# Reading a nanobody interface with HRUBRA_02194, swap by swap

The target is the bacterial UPF0102 protein HRUBRA_02194: MPNGDDYEAATARWLAARGSRILTRNYRCRAGELDIVALAGGQLRFVEVRARSNPRFASAAASVDARKQDRLRRTAAHFLACRWRGAMPPCRFDVVVWEPDAQSGKLRPRLIENAF

The starting binder is a 125-residue nanobody: QVQLVETGGGLVQAGGSLRLSCAASGRTLSNFIVAWFRQAPGTEREFVALIFGDDGTDYADSVKGRFVISRDNDKNMAYLQMNSLKSEDTAIYYCGAFGFVGLANGKGQRPYDYWGQGTQVTVSS

Structure prediction before any mutation:
């Protein structure tokens, strides 16, 4: 199984294949970390990458608790303040979960748009 | 709606100090990231410093150790203490406030930013 860095790279490639421009990965500040920052159709997307080998926890893997949500929002605001030029774009926070496909058992990505 | 007004700019000799203030009205700054930016003629706006709601801070490398950002939530004010000023610090300084608001339909978030009019800082040799 690939390590966590491999899933982030795979997610970036998967998003790019679907028309996203990857602006940065592993953006960090005092408030936290953003796994992937991408741009698609004029919308900024802050993507959290998760991997699960056990499908029993798939729904739990998709949820982001309130403290993590706050850290992600604060880190995204830091990115916008420090790295973004021009008018503020609409944005959303997404989760990509890598979990076993029920038929094949192979890990496949699933995008959860507007996770919070 | 938030209105931001910067004060404290002016002319100062190199090596001197200035304290910029950013006064907010409408909503409290405690829910925002507050940041200072600067822009010299013919250049793009440059990040200077920011402060989070929990008073964590970050600085551009060019000002680290010389500038200190702070805020007073009771007065709804943010400050930029600028020490050991250099001629390359000459610029218009802007205060900005940044945050997110959830969309009414629950389908994402709208980032927002508010900016002041700017205050001129001129550092002479």
């Amino acid at each position: 199984m690939p390590n966590g860095d491999d899933y982030e790279a795979a997610t970036a490639r998967w998003l790019a294949a679907r028309g996203s421009r990857i602006l940065t990965r592993n953006y960090r500040c005092r408030a936290g970390e953003l796994d992937i920052v991408a741009l698609a159709g004029g919308q900024l997307r802050f993507v959290e990458v998760r991997a699960r080998s056990n499908p029993r926890f798939a729904s739990a893997a998709a949820s982001v608790d309130a403290r993590k949500q706050d850290r992600l929002r604060r880190t995204a605001a830091h990115f916008l303040a420090c790295r973004w030029r021009g008018a503020m774009p609409p944005c959303r926070f997404d989760v990509v979960v890598w979990e076993p496909d029920a038929q094949s058992g192979k890990l496949r990505p699933r995008l959860i748009e507007n996770a919070f | 709606q938030v209105q931001l007004v910067e004060t404290g700019g002016g002319l100062v000799q190199a090596g001197g100090s200035l304290r910029l203030s950013c006064a907010a009205s409408g909503r409290t700054l405690s829910n925002f990231i507050v940041a200072w930016f600067r822009q010299a003629p013919g250049t793009e706006r440059e990040f200077v410093a920011l402060i989070f709601g929990d008073d964590g801070t970050d600085y551009a490398d060019s000002v680290k150790g010389r500038f200190v950002i702070s805020r007073d939530n009771d007065k709804n004010m943010a400050y930029l203490q600028m020490n050991s000023l250099k001629s390359e610090d000459t610029a218009i300084y802007y205060c900005g406030a940044f945050g997110f608001v959830g969309l009414a339909n629950g389908k994402g978030q709208r980032p927002y930013d508010y900016w002041g009019q700017g205050t001129q800082v001129t550092v002479s040799s």

The site centers on a helical stretch of the target, from Arg73 to Cys82. Around it lie strand residues such as Cys91 and Phe93, and loop residues including Arg30, Ala31, Gly86, Met88, Asn114 and Phe116. Nanobody positions are numbered sequentially, without an antibody scheme.

All structures and outcomes here come from computer prediction, not from measurement. Each trial makes one or two swaps in the best binder so far, called the reference.

## Trial 1: T57S/G108L

With T57S in CDR2 and G108L in CDR3, predicted binding is reduced. Thr57 only grazes the target's Arg30, while Gly108 makes a backbone hydrogen bond to its Asn114. Leucine may crowd a spot that suits glycine, but the variant has no reliable pose, and neither swap can be singled out.

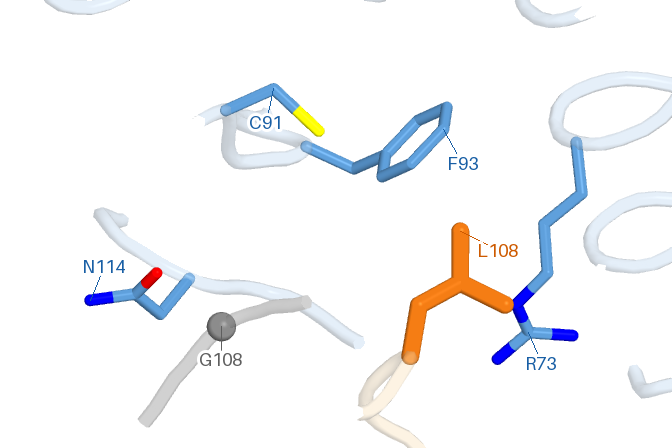
G108L laid onto the reference pose near Arg73, Phe93 and Asn114, with the old residue gray, the new one orange and the target's residues blue. Only one of the repeated predictions is pictured each time, with dashes for its possible hydrogen bonds; the text counts only contacts that most of the models share.

## Trial 2: F52Y/T57R

Pairing F52Y with T57R leaves predicted binding essentially unchanged, so the reference stays. Phe52 in CDR2 rests against the target's Ala31 and His78. Tyrosine keeps that ring and adds a hydroxyl, while Arg57 brings a positive charge near the target's Arg30. The pose is too uncertain to say where either ends up.

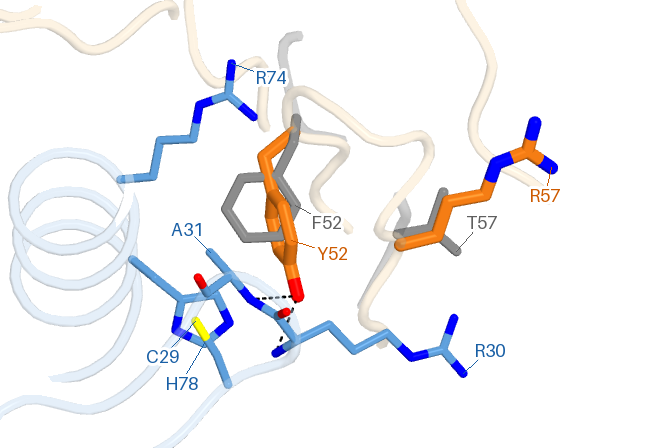
F52Y/T57R near the target's Arg30, Ala31 and His78.

## Trial 3: F52Y/F100I

Predicted affinity holds about level when F52Y is combined with F100I, and neither is kept. Phe100 in CDR3 covers a hydrophobic patch formed by the target's Ala76, Ala77, Leu80, Cys91 and Phe93. A ring may not be essential there, although the model cannot place this variant with confidence.

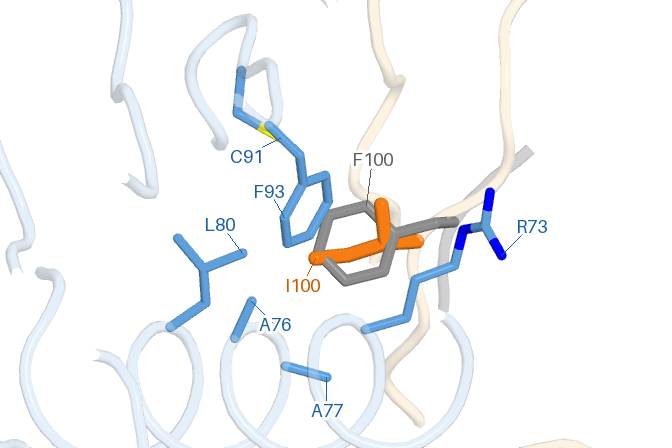
F100I beside the target's Ala76, Ala77, Leu80 and Phe93.

## Trial 4: Q109H

Q109H makes no real difference to predicted binding and is set aside. Gln109 in CDR3 hydrogen-bonds to the target's Arg73 and leans on both that residue and Phe93. Histidine could offer a similar mix of polar atoms and packing surface, but no dependable pose confirms it.

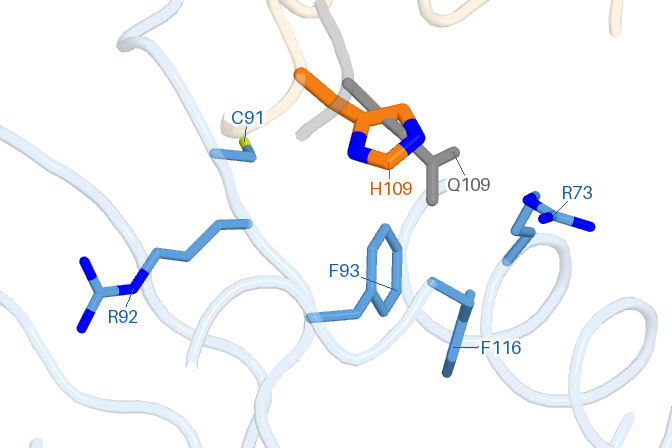
Q109H near the target's Arg73 and Phe93.

## Trial 5: Q109E

For Q109E, predicted affinity is lower. Glutamate might seem a natural partner for the target's Arg73, yet it also puts a charge beside the nonpolar Phe93. Shedding water around that charge could cost more than a salt bridge returns, a tentative reading because the pose is unresolved.

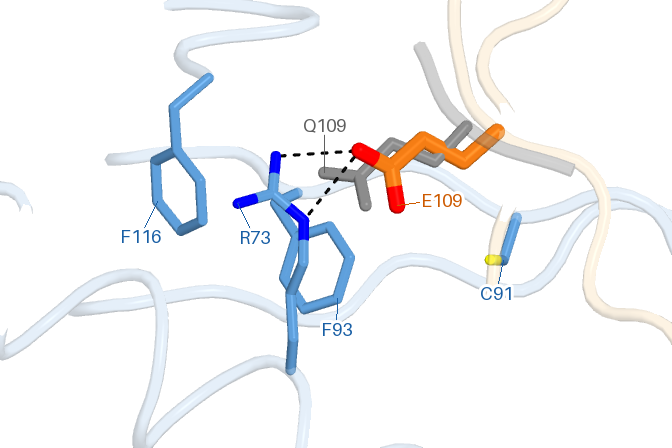
Q109E with the target's Arg73, Cys91 and Phe93.

## Trial 6: F100V/Q109V

The CDR3 pair F100V/Q109V gives weaker predicted binding. Both original side chains touch the target's Phe93, and both become smaller. Valine also cannot reproduce Gln109's side-chain hydrogen bond to the target's Arg73. With no trustworthy pose, the cause remains open.

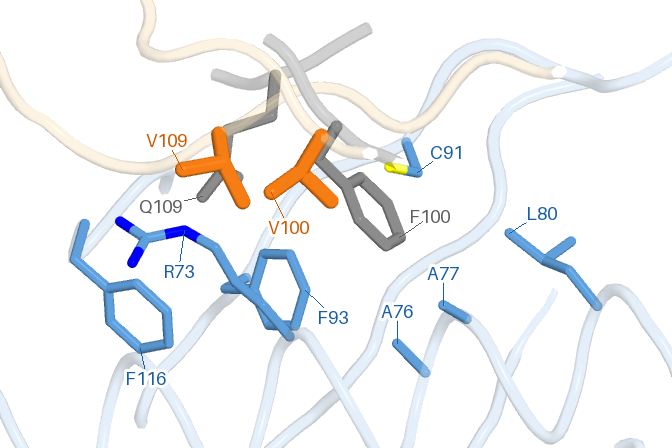
F100V/Q109V laid onto the reference pose near the target's Arg73, Leu80 and Phe93.

## Trial 7: L50M

After L50M in CDR2, predicted binding is about the same. Methionine lies against the target's His78 just as leucine does, suggesting that either hydrophobic side chain serves. Elsewhere, binder Asp58 gains contact with the target's Arg30, and binder Ile33 loses touch with its Ala77. The starting design remains the reference.

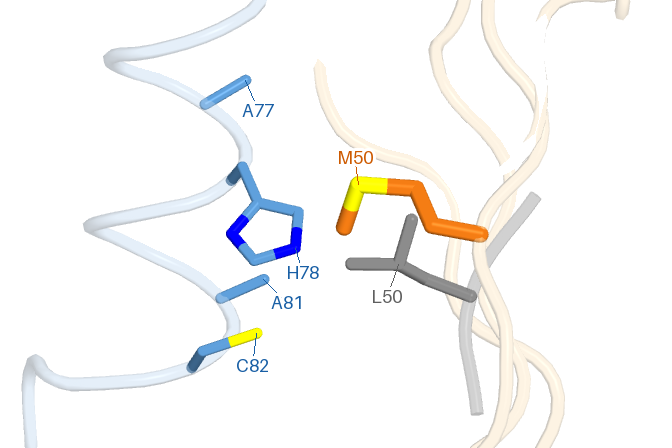
L50M near the target's Ala77, His78 and Cys82.

## Trial 8: Q109V/D113R

With Q109V/D113R, predicted binding is improved, and this variant becomes the reference. Val109 gives up glutamine's contacts with the target's Arg73 but stays against Phe93. Further along CDR3, Asp113 simply rests on the target's Met88. Arg113 keeps that contact and also hydrogen-bonds to the backbone of the target's Trp84 and Gly86.

Arginine's reach and hydrogen-bond donors suit exposed backbone carbonyls, which may explain the gain, though the swaps are not tested separately. Nearby packing shifts too: binder Phe100 picks up the target's Phe46, binder Phe98 leaves Met88, and binder Pro111 leaves Pro89 and Pro90.

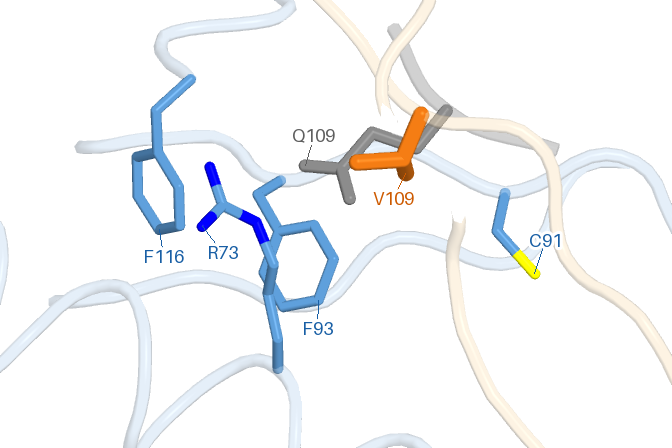
Q109V beside the target's Arg73, Cys91 and Phe93.

## Trial 9: T57P

T57P lowers predicted affinity. Where threonine brushes the target's Arg30, proline makes a backbone hydrogen bond to it, and binder Asp55 gains a salt bridge with the target's Arg74. These added contacts do not explain the loss. Proline's rigid ring may strain the end of CDR2.

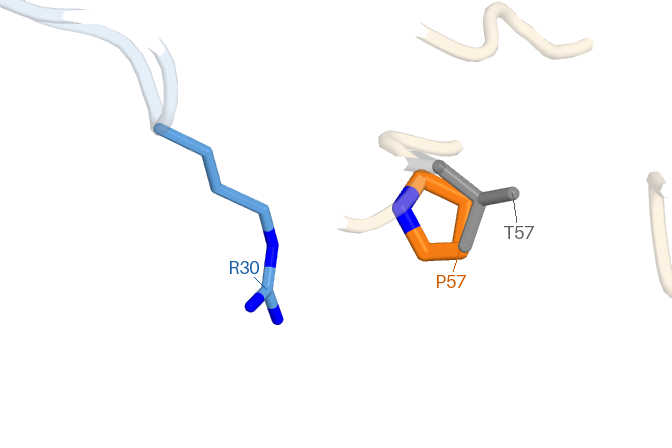
T57P next to the target's Arg30.

## Trial 10: L50S/G56I

Predicted binding is much weaker with L50S/G56I, and no convincing pose emerges. Serine removes most of the hydrophobic surface that Leu50 presents to the target's His78. Isoleucine adds bulk to the CDR2 turn, where Gly56 just skims the target's Arg30. Either change could be responsible.

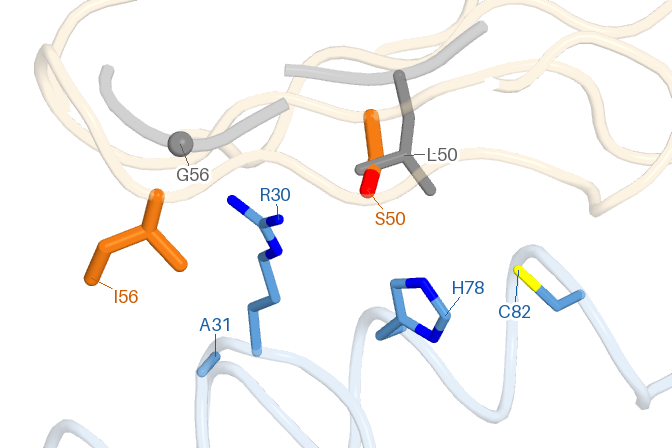
L50S/G56I near the target's Arg30, Ala31 and His78.

## Trial 11: F52E/G56Q

The combination F52E/G56Q reduces predicted binding. In the current reference, Phe52 sits against the target's Cys29, Ala31, Arg74 and His78, whereas glutamate makes only glancing contact with them. Gln56 does settle against the target's Arg30. Lost hydrophobic packing is a plausible cause, but replacing the glycine may also carry a cost.

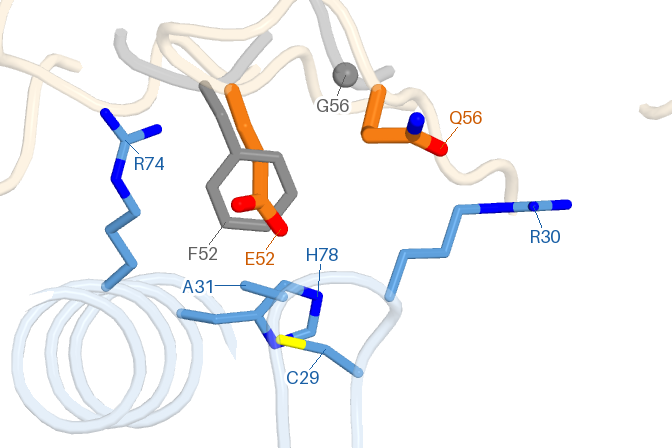
F52E/G56Q among the target's Cys29, Arg30, Ala31, Arg74 and His78.

## Trial 12: F100V/K107R

F100V/K107R brings much higher predicted affinity and is adopted as the reference. Val100 retains the target's Arg73, Ala76 and Ala77, while giving up phenylalanine's reach to Phe46, Leu80, Cys91 and Phe93. Lys107 hardly meets the target's Asn114, but Arg107 hydrogen-bonds to the backbone of the target's Glu113 and Asn114. Binder Gly108 also gains a backbone-to-backbone hydrogen bond with the target's Phe116.

Perhaps the smaller residue lets CDR3 settle while arginine secures it, though the credit cannot be divided. Context matters: this design differs from the weaker-predicted variant of trial 6 only by the arginines at binder positions 107 and 113.

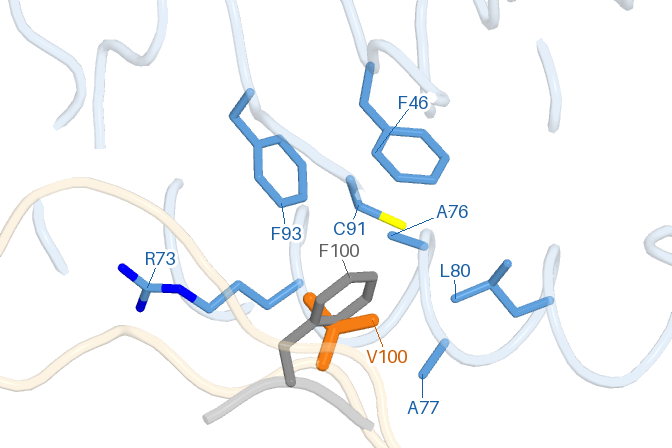
F100V with the target's Arg73, Ala76, Ala77, Leu80 and Phe93.

## Trial 13: P111A

On making P111A in CDR3, predicted affinity is far lower, and the pose becomes uncertain. Pro111 nestles against the target's Met88 and Cys91. Alanine offers less nonpolar surface and frees the backbone, so proline probably contributes through packing, loop shape or both.

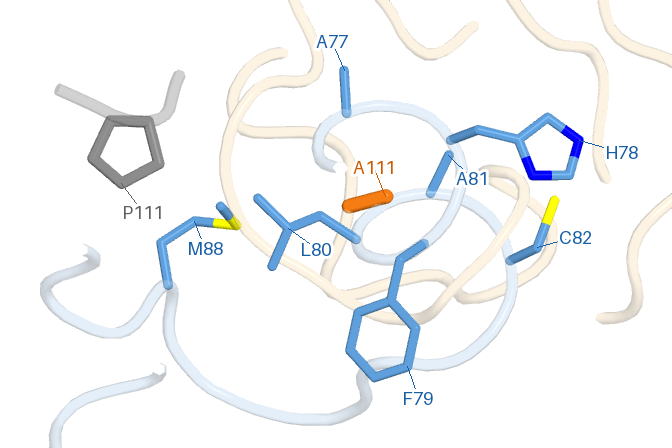
P111A laid onto the reference pose near the target's Leu80, Ala81 and Met88.

## Trial 14: F52I

Predicted binding is stronger with F52I, which is carried forward. Phe52 spreads across the target's Cys29, Arg30, Ala31, Arg74 and His78, while isoleucine touches just Ala31 and His78. Binder Asp54 also loses its salt bridge to the target's Arg74. The contacts alone do not account for the gain. A compact hydrophobe may fit more comfortably than a ring, while keeping the nonpolar character that glutamate lacks.

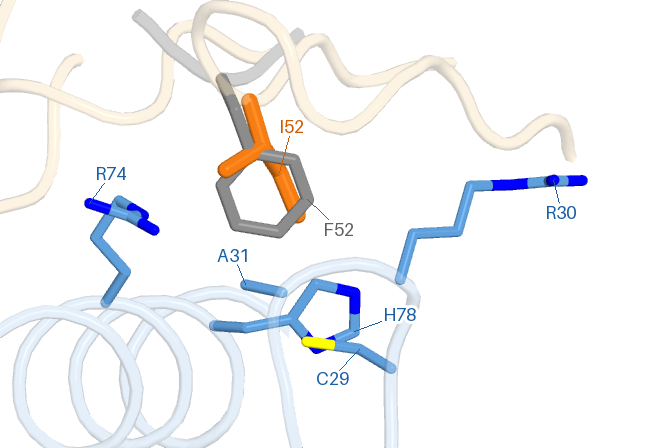
F52I beside the target's Ala31, Arg74 and His78.

## Trial 15: V109Q/R113A

With V109Q/R113A, predicted binding is sharply reduced. Val109 lies against the target's Arg73, Cys91 and Phe93. Glutamine touches Cys91, Arg92 and Phe93, and adds hydrogen bonds to Arg73 and to the backbone of Cys91 and Phe116. Binder Phe47 also gains contact with the target's Cys82.

However, Ala113 keeps only the contact with the target's Met88, losing arginine's bond to the Gly86 backbone, and binder Gly108 loses its bond to Phe116. These losses may outweigh the additions. That reading agrees with trial 8, but again both positions change together.

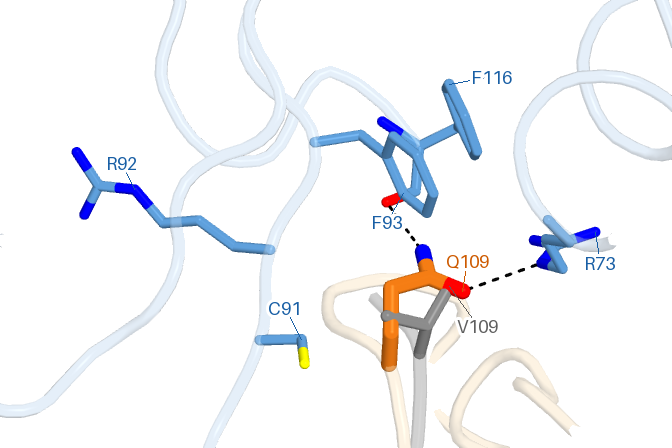
V109Q near the target's Arg73, Cys91, Phe93 and Phe116.

## Trial 16: F98A

F98A leaves predicted binding far weaker, with no settled pose. Phe98, at the base of CDR3, touches only the target's Ala81. Such a modest contact hardly explains so large an effect, so the ring may also support the loop's shape.

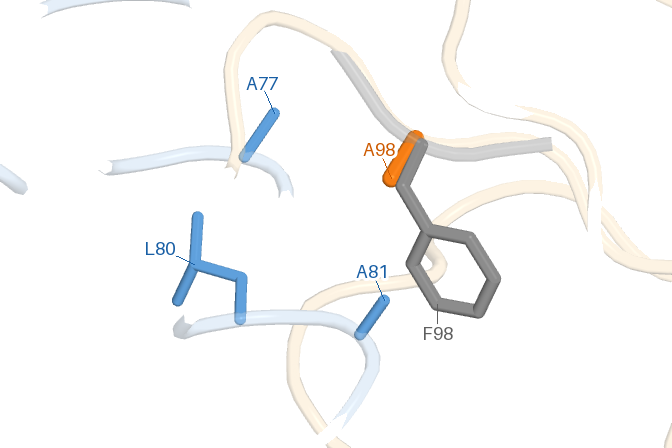
F98A laid onto the reference pose near the target's Ala77, Leu80 and Ala81.

## What this target asks of a binder

The best design comes from trial 14 and carries F52I/F100V/K107R/Q109V/D113R: QVQLVETGGGLVQAGGSLRLSCAASGRTLSNFIVAWFRQAPGTEREFVALIIGDDGTDYADSVKGRFVISRDNDKNMAYLQMNSLKSEDTAIYYCGAFGVVGLANGRGVRPYRYWGQGTQVTVSS

Its predicted binding is much stronger than the starting design's, and its interface is modelled with confidence.

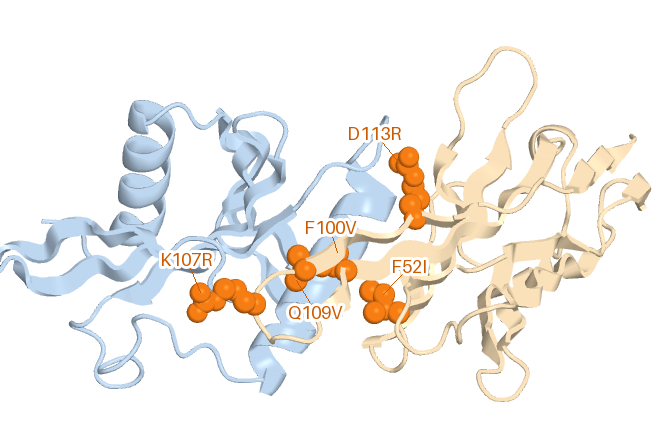
The whole final complex, with the target pale blue, the binder pale orange and side chains that differ from the start as orange spheres.

Along the target's helix and neighboring strand, the predictions favor hydrophobic side chains, often compact ones. Binder Ile33, Leu50 and Ile52 gather around the target's His78, with methionine tolerated at position 50. Val100 meets the target's Arg73, Ala76 and Ala77, and Val109 meets Arg73, Cys91 and Phe93. Binder Phe98 and Pro111 are best kept, against the target's Ala81 and its Met88 and Cys91, respectively.

At the edges, the predictions favor residues that can reach the target's backbone. Binder Arg113 bonds to Gly86, Gly108 bonds to Phe116, and Thr57 makes a backbone bond to Arg30. Arg107 rests against the target's Asn114 in the final model. The two valines are favored in the company of these two arginines, and not without them.

The predictions argue against alanine at binder positions 98 and 111, proline at 57 and glutamate at 109. On the less direct evidence of paired swaps, they also discourage serine at 50, glutamate at 52, alanine at 113 and larger residues in place of Gly56 or Gly108. Extra contacts alone are a poor guide here, and a well-seated CDR3 seems to matter more.